A binder at this site has to solve two chemical problems at once. The surface, formed by two helical segments, a short stretch of strand and the adjoining loops, mixes hydrocarbon side chains with amides, charges and backbone polar groups. Covering the hydrocarbon releases water, which is favorable, but any polar group covered along with it needs a new hydrogen-bonding partner.

The target is a DUF4242 domain-containing protein from a Chloroflexota bacterium, possibly a single domain of it: MARFMCESYPIGIERNQLAATVDNAREIAAEMRAAGVLVNLLSSTFVPADDALFCVVEAPSDAEVISLGKRSGLQFAHVVEAFDVSTEAQTSRRE

The starting binder is a nanobody (VHH): QVQLQESGGGLVQAGGSLRLSCAASGNISSIYLYGWYRQAPGKERELVAGILSRAVTYYADSVKGRFTISRDNAKNTVYLQMNSLKPEDTAVYYCAVTENVLRLFRGELDYWGQGTQVTVSS

Computed backbone of the complex, before any changes:
């Protein structure tokens, strides 16, 4: 399993609409897992200054990530492998 | 390549109900997202309800609790059940589809129906 940073640019979308978008992607990921496709939407973060939505997706390859994007209707403009960078002495989650 | 046919509009008294239908034909994708939009005279078109997946729906705040969107996959038909109608619900209602969730919320869809008039009298 690898982690992927996925970028979308939801220009002109309100935060409640963006929440519905992410909920939809989580439901599609759950349907894919029920069908035996290993894909997890681990987190989603919207950065208003950049009009950017960043999603961390866990999957065996980028093929499952691209499929999640297509099936959920959320176009990922950029999908790249990523790693968590831990900090010492912190127990907080990193996203 | 997709055609949409709305029906079910009409004149109704305040407090009444209507059910709109949107029959889709042509090259129907299983990943299509459906939206109902409305446009009142002098106002911009607004999304009132969307069906994003089998489990995820969206409603504008002005219609929550009164309107229900649903889908019959066997008939390729999407419905909008409108209860407790108010004069401010008076508008032309449009059905639209997309494979892009962001375009659904922006109202920038490639396939639109012709619209059906809903008039709610006080």
């Amino acid at each position: 399993m690898a982690r992927f940073m996925c970028e979308s640019y939801p220009i002109g979308i309100e935060r409640n609409q963006l929440a519905a978008t992410v909920d939809n992607a989580r439901e599609i990921a759950a349907e894919m897992r029920a069908a035996g496709v290993l894909v997890n939407l681990l987190s989603s973060t919207f950065v208003p200054a950049d009009d950017a939505l960043f999603c961390v997706v866990e999957a065996p390859s980028d093929a499952e990530v691209i499929s999640l994007g297509k099936r959920s209707g959320l176009q990922f403009a950029h999908v790249v492998e990523a790693f968590d960078v831990s900090t010492e002495a912190q127990t907080s989650r990193r996203e | 390549q997709v055609q949409l046919q709305e029906s079910g509009g009409g004149l109704v008294q305040a407090g009444g109900s209507l059910r709109l239908s949107c029959a889709a034909s042509g090259n129907i994708s299983s990943i299509y997202l459906y939206g109902w939009y409305r446009q009142a005279p002098g106002k911009e078109r607004e999304l009132v309800a969307g069906i994003l997946s089998r489990a995820v729906t969206y409603y504008a705040d002005s219609v929550k609790g009164r309107f229900t969107i649903s889908r019959d996959n066997a008939k390729n038909t999407v419905y909008l059940q409108m209860n407790s109608l108010k004069p401010e619900d008076t508008a032309v209602y449009y059905c639209a589809v997309t494979e892009n969730v962001l375009r659904l919320f922006r109202g920038e869809l490639d396939y639109w129906g012709q619209g059906t008039q809903v008039t709610v009298s006080s």

Residues are numbered sequentially along each chain, not by an antibody scheme. All structures and changes in binding described here come from prediction, not from laboratory measurement. Each design mutates the template, the best nanobody so far, and is compared with it.

In the starting model, the nanobody's CDR2 lies along the target helix running from N16 to E31. CDR3 reaches the target loops around P10 and G73, and I31 of CDR1 rests on the target's K70.

## Design 1: V56Y

V56Y, in CDR2, is disfavored by the calculation. The valine sits against the target's N24 and E27, whereas the tyrosine variant cannot be placed with confidence. A large aromatic ring may be hard to accommodate so close to the helix.

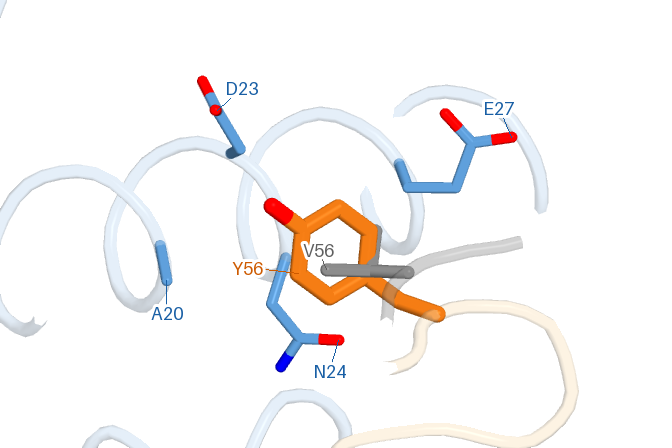
V56Y beside target residues A20, D23, N24 and E27, with the old side chain in gray, the new one in orange and the target's residues in blue. The close-ups each come from a single predicted structure, whose polar contacts are dashed; the discussion ignores those that don't recur across predictions.

## Design 2: L52F+E99I+V101I

L52F+E99I+V101I is predicted to diminish binding sharply. In the template, L52 of CDR2 lies on the target's A20 and N24, and E99 of CDR3 only grazes its G73. The nanobody's V101 nestles against target T21, G73 and L74, with a backbone-to-backbone hydrogen bond to G73. Added bulk at 52 or 101 could disturb this fit, but no reliable complex emerges and the effects cannot be separated.

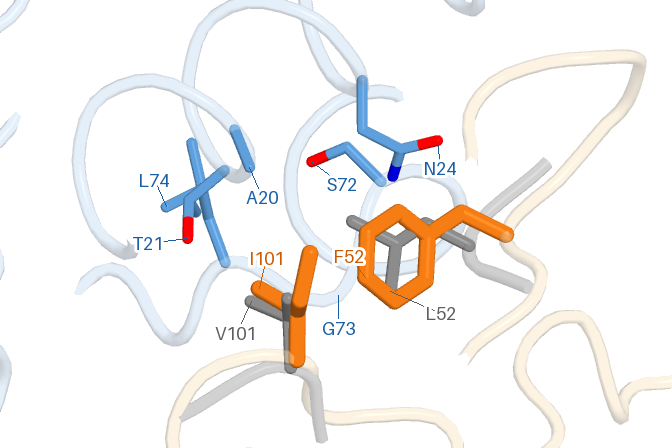
V101I and L52F with target residues A20, T21, N24, G73 and L74.

## Design 3: L52F

The calculation disfavors L52F alone, though less heavily than the triple mutant. Leucine's contacts with the target's A20 and N24 give way to an uncertain binding mode. Both side chains are hydrophobic, so shape is the likelier cause: a flat, rigid ring may not settle where leucine does.

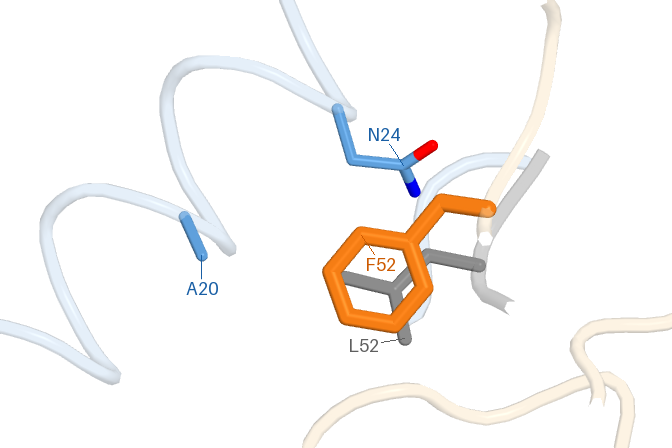
L52F next to target residues A20 and N24.

## Design 4: S53D

S53D, also in CDR2, is strongly disfavored. The serine hydrogen-bonds to the target's N24 through both backbone and side chain, and with aspartate the model finds no dependable arrangement. A larger, charged group would be costly to strip of water here, and the target's nearby E27 and E31 may repel it.

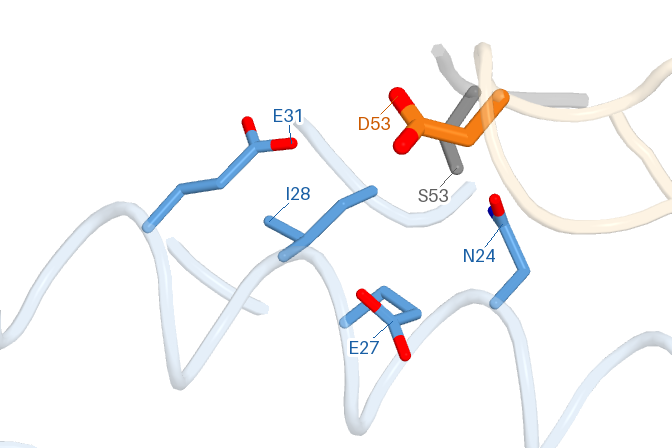
S53D among target residues N24, E27, I28 and E31.

## Design 5: L52Q+V56A+Y58F

L52Q+V56A+Y58F is predicted to diminish binding greatly. These CDR2 positions together cover the target helix from Q17 to E27, with the nanobody's Y58 resting on Q17 and A20. The mutations make 52 polar, shrink 56 and remove the hydroxyl at 58. Any of them might loosen the fit, and the variant's placement is too uncertain to say which.

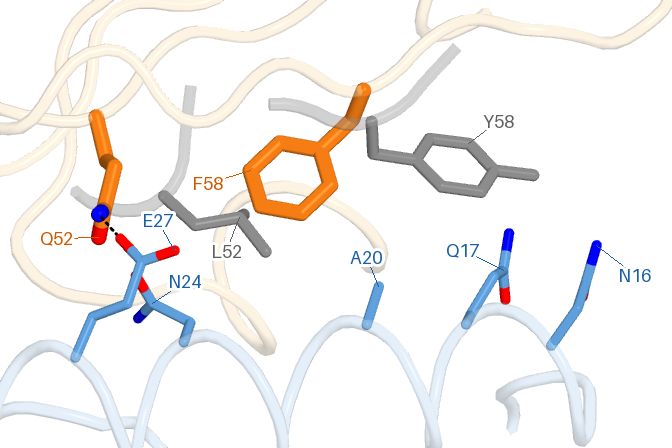
Y58F and L52Q along target residues Q17, A20, N24 and E27.

## Design 6: S53N+V56K+N100F

The calculation heavily disfavors S53N+V56K+N100F. It alters the serine bonded to target N24, the valine lying on N24 and E27, and a CDR3 asparagine that just brushes target G73 and Q75. Lysine might be expected to pair with the target's E27, but no trustworthy structure supports such a salt bridge.

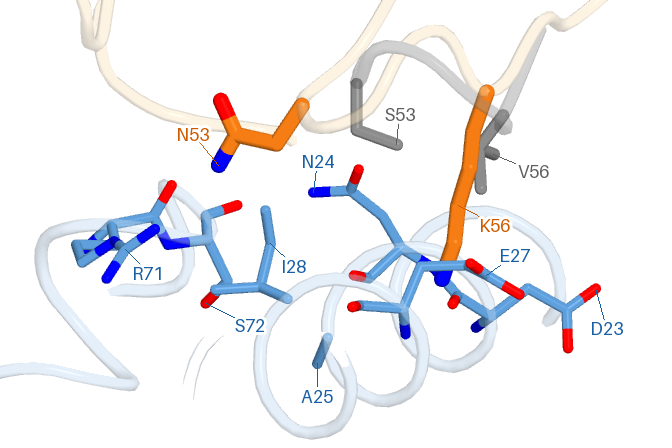
S53N and V56K, laid onto the earlier design's pose, with target residues D23, N24, E27 and I28.

## Design 7: Y34F+S53N+V56T

Y34F+S53N+V56T is disfavored. Y34, in CDR1, has no lasting contact with the target, while S53 and V56 both meet its N24. Threonine keeps valine's shape, whereas asparagine is larger than serine and bonds with different geometry. That makes S53N a plausible suspect, although it is not tested alone and the complex is poorly defined.

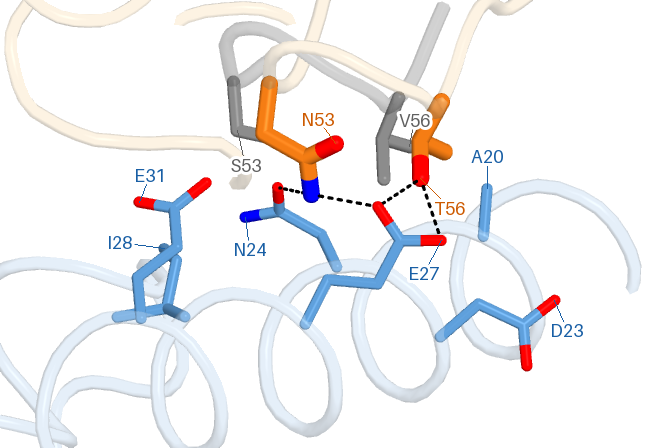
S53N and V56T facing target residues D23, N24, E27 and I28.

## Design 8: Y58L+F105N+R106F

A large loss of binding is predicted for Y58L+F105N+R106F. In the template, Y58 and the CDR3 residue F105 both lean on the target's Q17, F105 also covers its I13, and the nanobody's R106 hydrogen-bonds to the backbone of target Y9 and I11. The variant gives up these aromatic rings and the arginine's donor groups together, which may be why it has no well-defined position on the target.

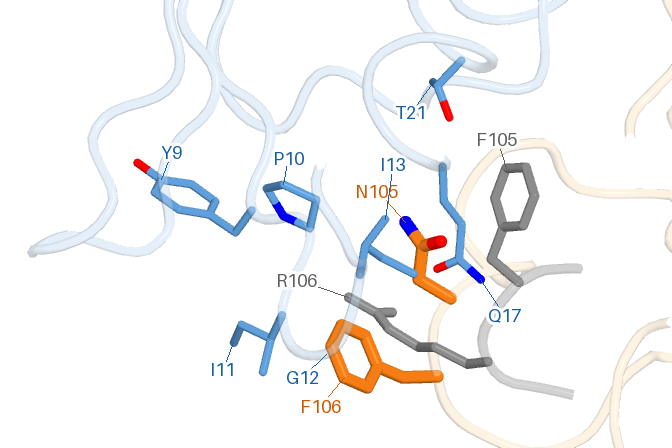
F105N and R106F, superimposed on the earlier design's pose, near target residues Y9, I11, I13 and Q17.

## Design 9: I31Y+S53R+F105S

I31Y+S53R+F105S is likewise strongly disfavored, and the model cannot dock it convincingly. The mutations enlarge the residue on target K70, put a long cation where serine bonds to target N24, and remove the ring from target I13 and Q17. Crowding and lost hydrophobic contact are both possible explanations.

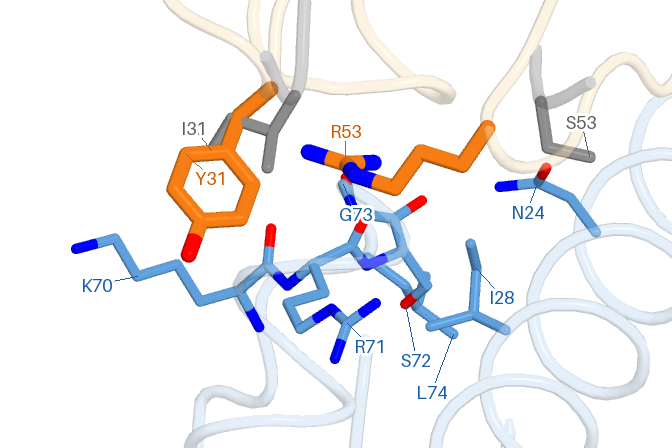
S53R and I31Y, placed on the earlier design's pose, with target residues N24, I28, K70 and R71.

## Design 10: L102F

L102F, in CDR3, is predicted to boost binding greatly. Leucine contacts the target's P10, but phenylalanine spreads across S8, P10, I13 and L74, and the nanobody's I31 now also reaches target R71. The ring appears to fill a largely nonpolar hollow between the target's loops that leucine only partly occupies. This design becomes the template.

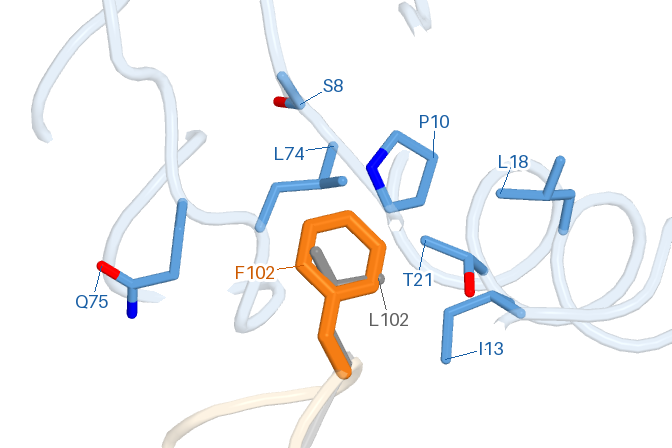
L102F amid target residues S8, P10, I13 and L74.

## Design 11: L52I

L52I is strongly disfavored by the calculation. Leucine rests on the target's A20 and N24, while its isomer leaves the complex unresolved. Isoleucine branches closer to the backbone, so this position seems sensitive to shape even at constant size. The template keeps L52.

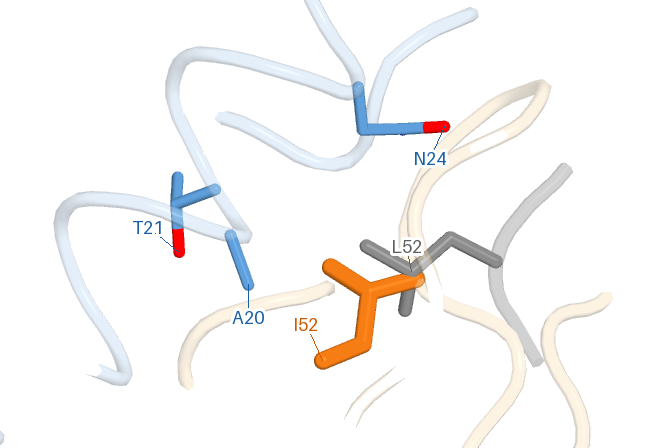
L52I, overlaid on the earlier design's pose, beside target residues A20, T21 and N24.

## Design 12: L33T+R54G+V56T

The calculation favors L33T+R54G+V56T. In CDR1, L33 only skims the target's G73, and T33 makes no steady contact. R54 of CDR2, which forms a salt bridge with target E31 in the starting model, has no stable partner in the current template, whereas G54 hydrogen-bonds through its backbone to target N24.

The nanobody's V56 lies against target D23, N24 and E27. T56 instead lies against A20 and N24, and forms hydrogen bonds with E27 and the backbone of N24. In CDR3, E99 gains a backbone hydrogen bond to target Q75, and F102 extends to target T21.

A flexible glycine and a hydroxyl on a valine-sized frame plausibly suit this polar helix face. No mutation can take individual credit, however, and V56T also appears in the disfavored design 7. All three pass into the template.

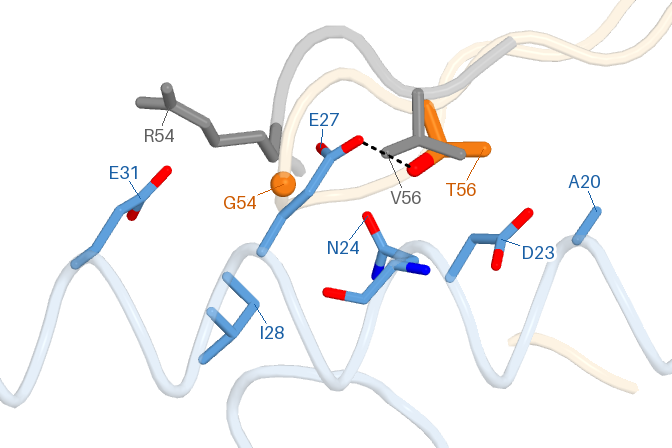
V56T and R54G against target residues A20, D23, N24, E27 and E31.

## Design 13: A55G

A55G is predicted to boost binding and is carried forward. This CDR2 alanine lightly touches the target's N24 and E27, and glycine keeps only a glancing contact with N24. The contacts do not explain the gain, though a second consecutive glycine may let the loop turn with less strain.

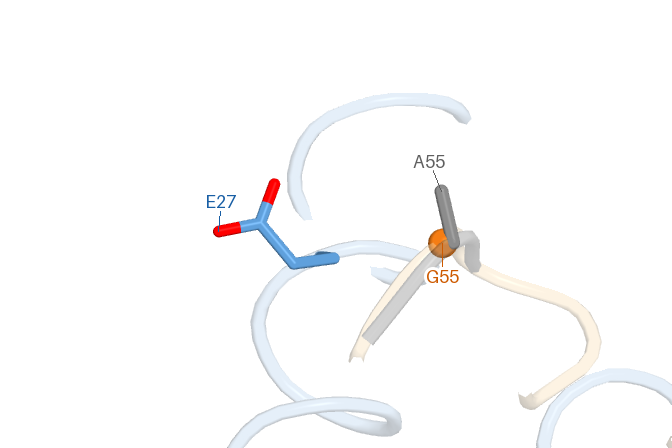
A55G near target residue E27.

## Design 14: I31N+G54R+T56S

I31N+G54R+T56S is heavily disfavored, with no credible binding geometry. It makes polar the isoleucine lying on target K70 and R71, restores arginine where glycine's backbone bonds to target N24, and trims a methyl from the threonine on target A20 and N24. Serine keeps the hydroxyl, but that is not enough to preserve the predicted binding in this combination.

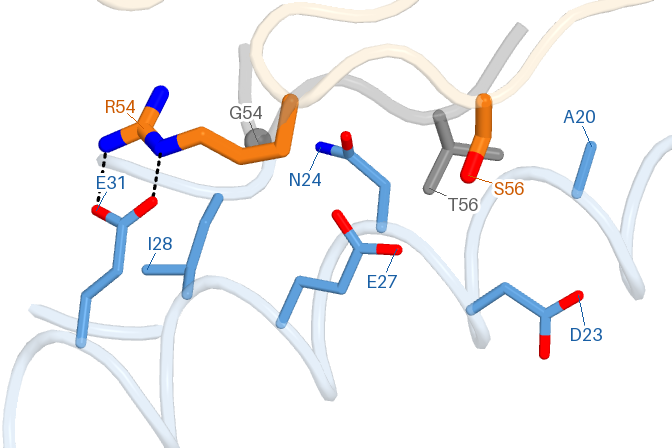
G54R and T56S with target residues A20, N24, E27 and E31.

## Design 15: I31F+T56L+F102R

The model predicts that I31F+T56L+F102R diminishes binding severely, and gives it no settled orientation. I31F enlarges the residue on target K70 and R71, and T56L removes the hydroxyl bonded to the backbone of target N24. F102R brings a charge to the hollow lined by the target's P10, I13 and L74. That would probably be costly, but its share of the loss is unknown.

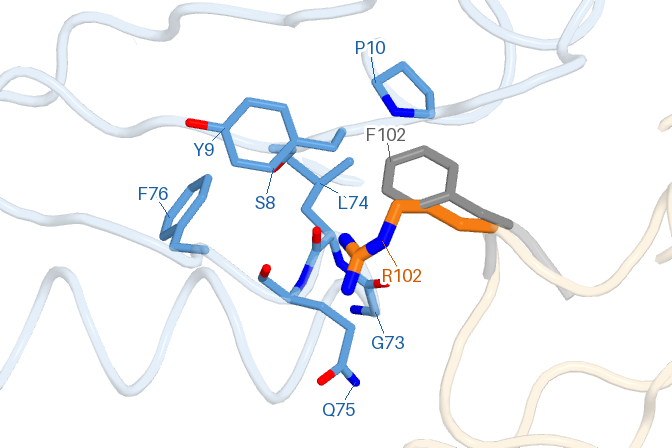
F102R, set onto the earlier design's pose, near target residues S8, P10 and L74.

## Design 16: L52I

On the present template, L52I is again strongly disfavored. This time a complex is modelled, and isoleucine contacts the target's N24 just as leucine does. The changes lie elsewhere: the nanobody's T56 loses its hydrogen bond to the N24 backbone and I31 loses target K70, although F102 picks up target L18. The altered branching may shift how the whole nanobody sits.

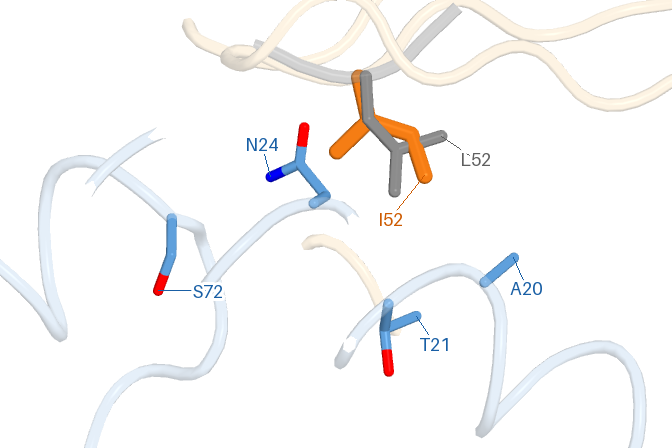
L52I beside target residues A20, T21, N24 and S72.

## Design 17: F102L

The reversion F102L is predicted to diminish binding. Leucine keeps the target's P10 and I13 but loses S8, T21 and L74. The nanobody's V101 also leaves target L74, and E99 loses its backbone bond to target Q75. As in design 10, the ring seems to fill the hollow better, and here it also appears to steady its CDR3 neighbors.

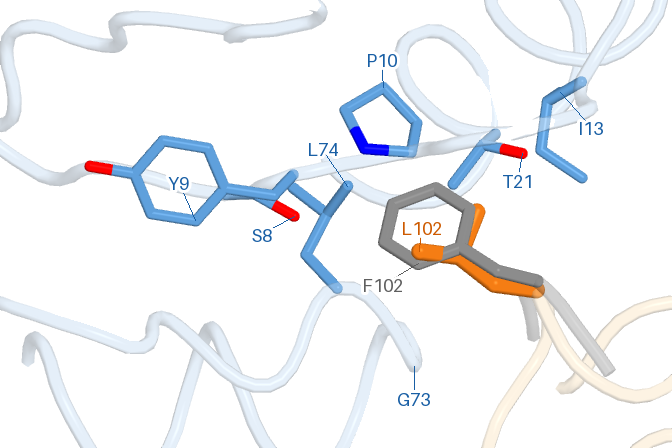
F102L among target residues S8, P10, I13, T21 and L74.

## What the target asks of a binder

The best design overall is design 13, which carries L33T+R54G+A55G+V56T+L102F. It has a confidently modelled interface and is predicted to bind far better than the starting nanobody.

Its sequence is: QVQLQESGGGLVQAGGSLRLSCAASGNISSIYTYGWYRQAPGKERELVAGILSGGTTYYADSVKGRFTISRDNAKNTVYLQMNSLKPEDTAVYYCAVTENVFRLFRGELDYWGQGTQVTVSS

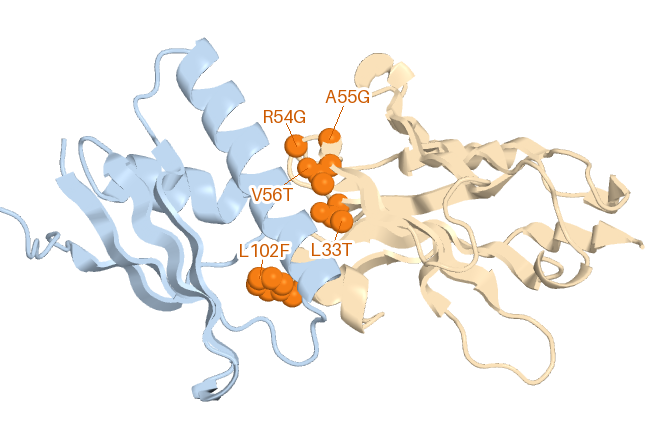
The whole final complex, with the target in pale blue, the binder in pale orange and the side chains that differ from the start as orange spheres.

The predictions favor a hydrophobic anchor in CDR3. The clearest preference is for phenylalanine over leucine at binder position 102, against target S8, P10, I13, T21 and L74. Beside it, the nanobody's V101 hydrogen-bonds to the backbone of target G73, E99 and N100 engage target Q75, and F105 covers target I13 and Q17. At the edges, the binder's I31 lies on target K70 and R71, and Y58 hydrogen-bonds to target Q17. These supporting residues are changed only in combinations, so the case for each is weaker.

Along the helix, the predictions favor a compact CDR2 gathered around the target's N24. That means leucine at 52, serine at 53, where it also bonds to the backbone of target R71, and glycine at 55. Glycine at 54 and threonine at 56 supply further hydrogen bonds to N24, though they are favored only as part of a group. The starting contacts from binder positions 54 and 106 to target E31, Y9 and I11 are absent from the best model.

The changes to avoid, by these calculations, are isoleucine or phenylalanine at 52, aspartate at 53 and tyrosine at 56. Every combination that enlarges residue 53, or puts a polar side chain at 102 or 105, is also disfavored.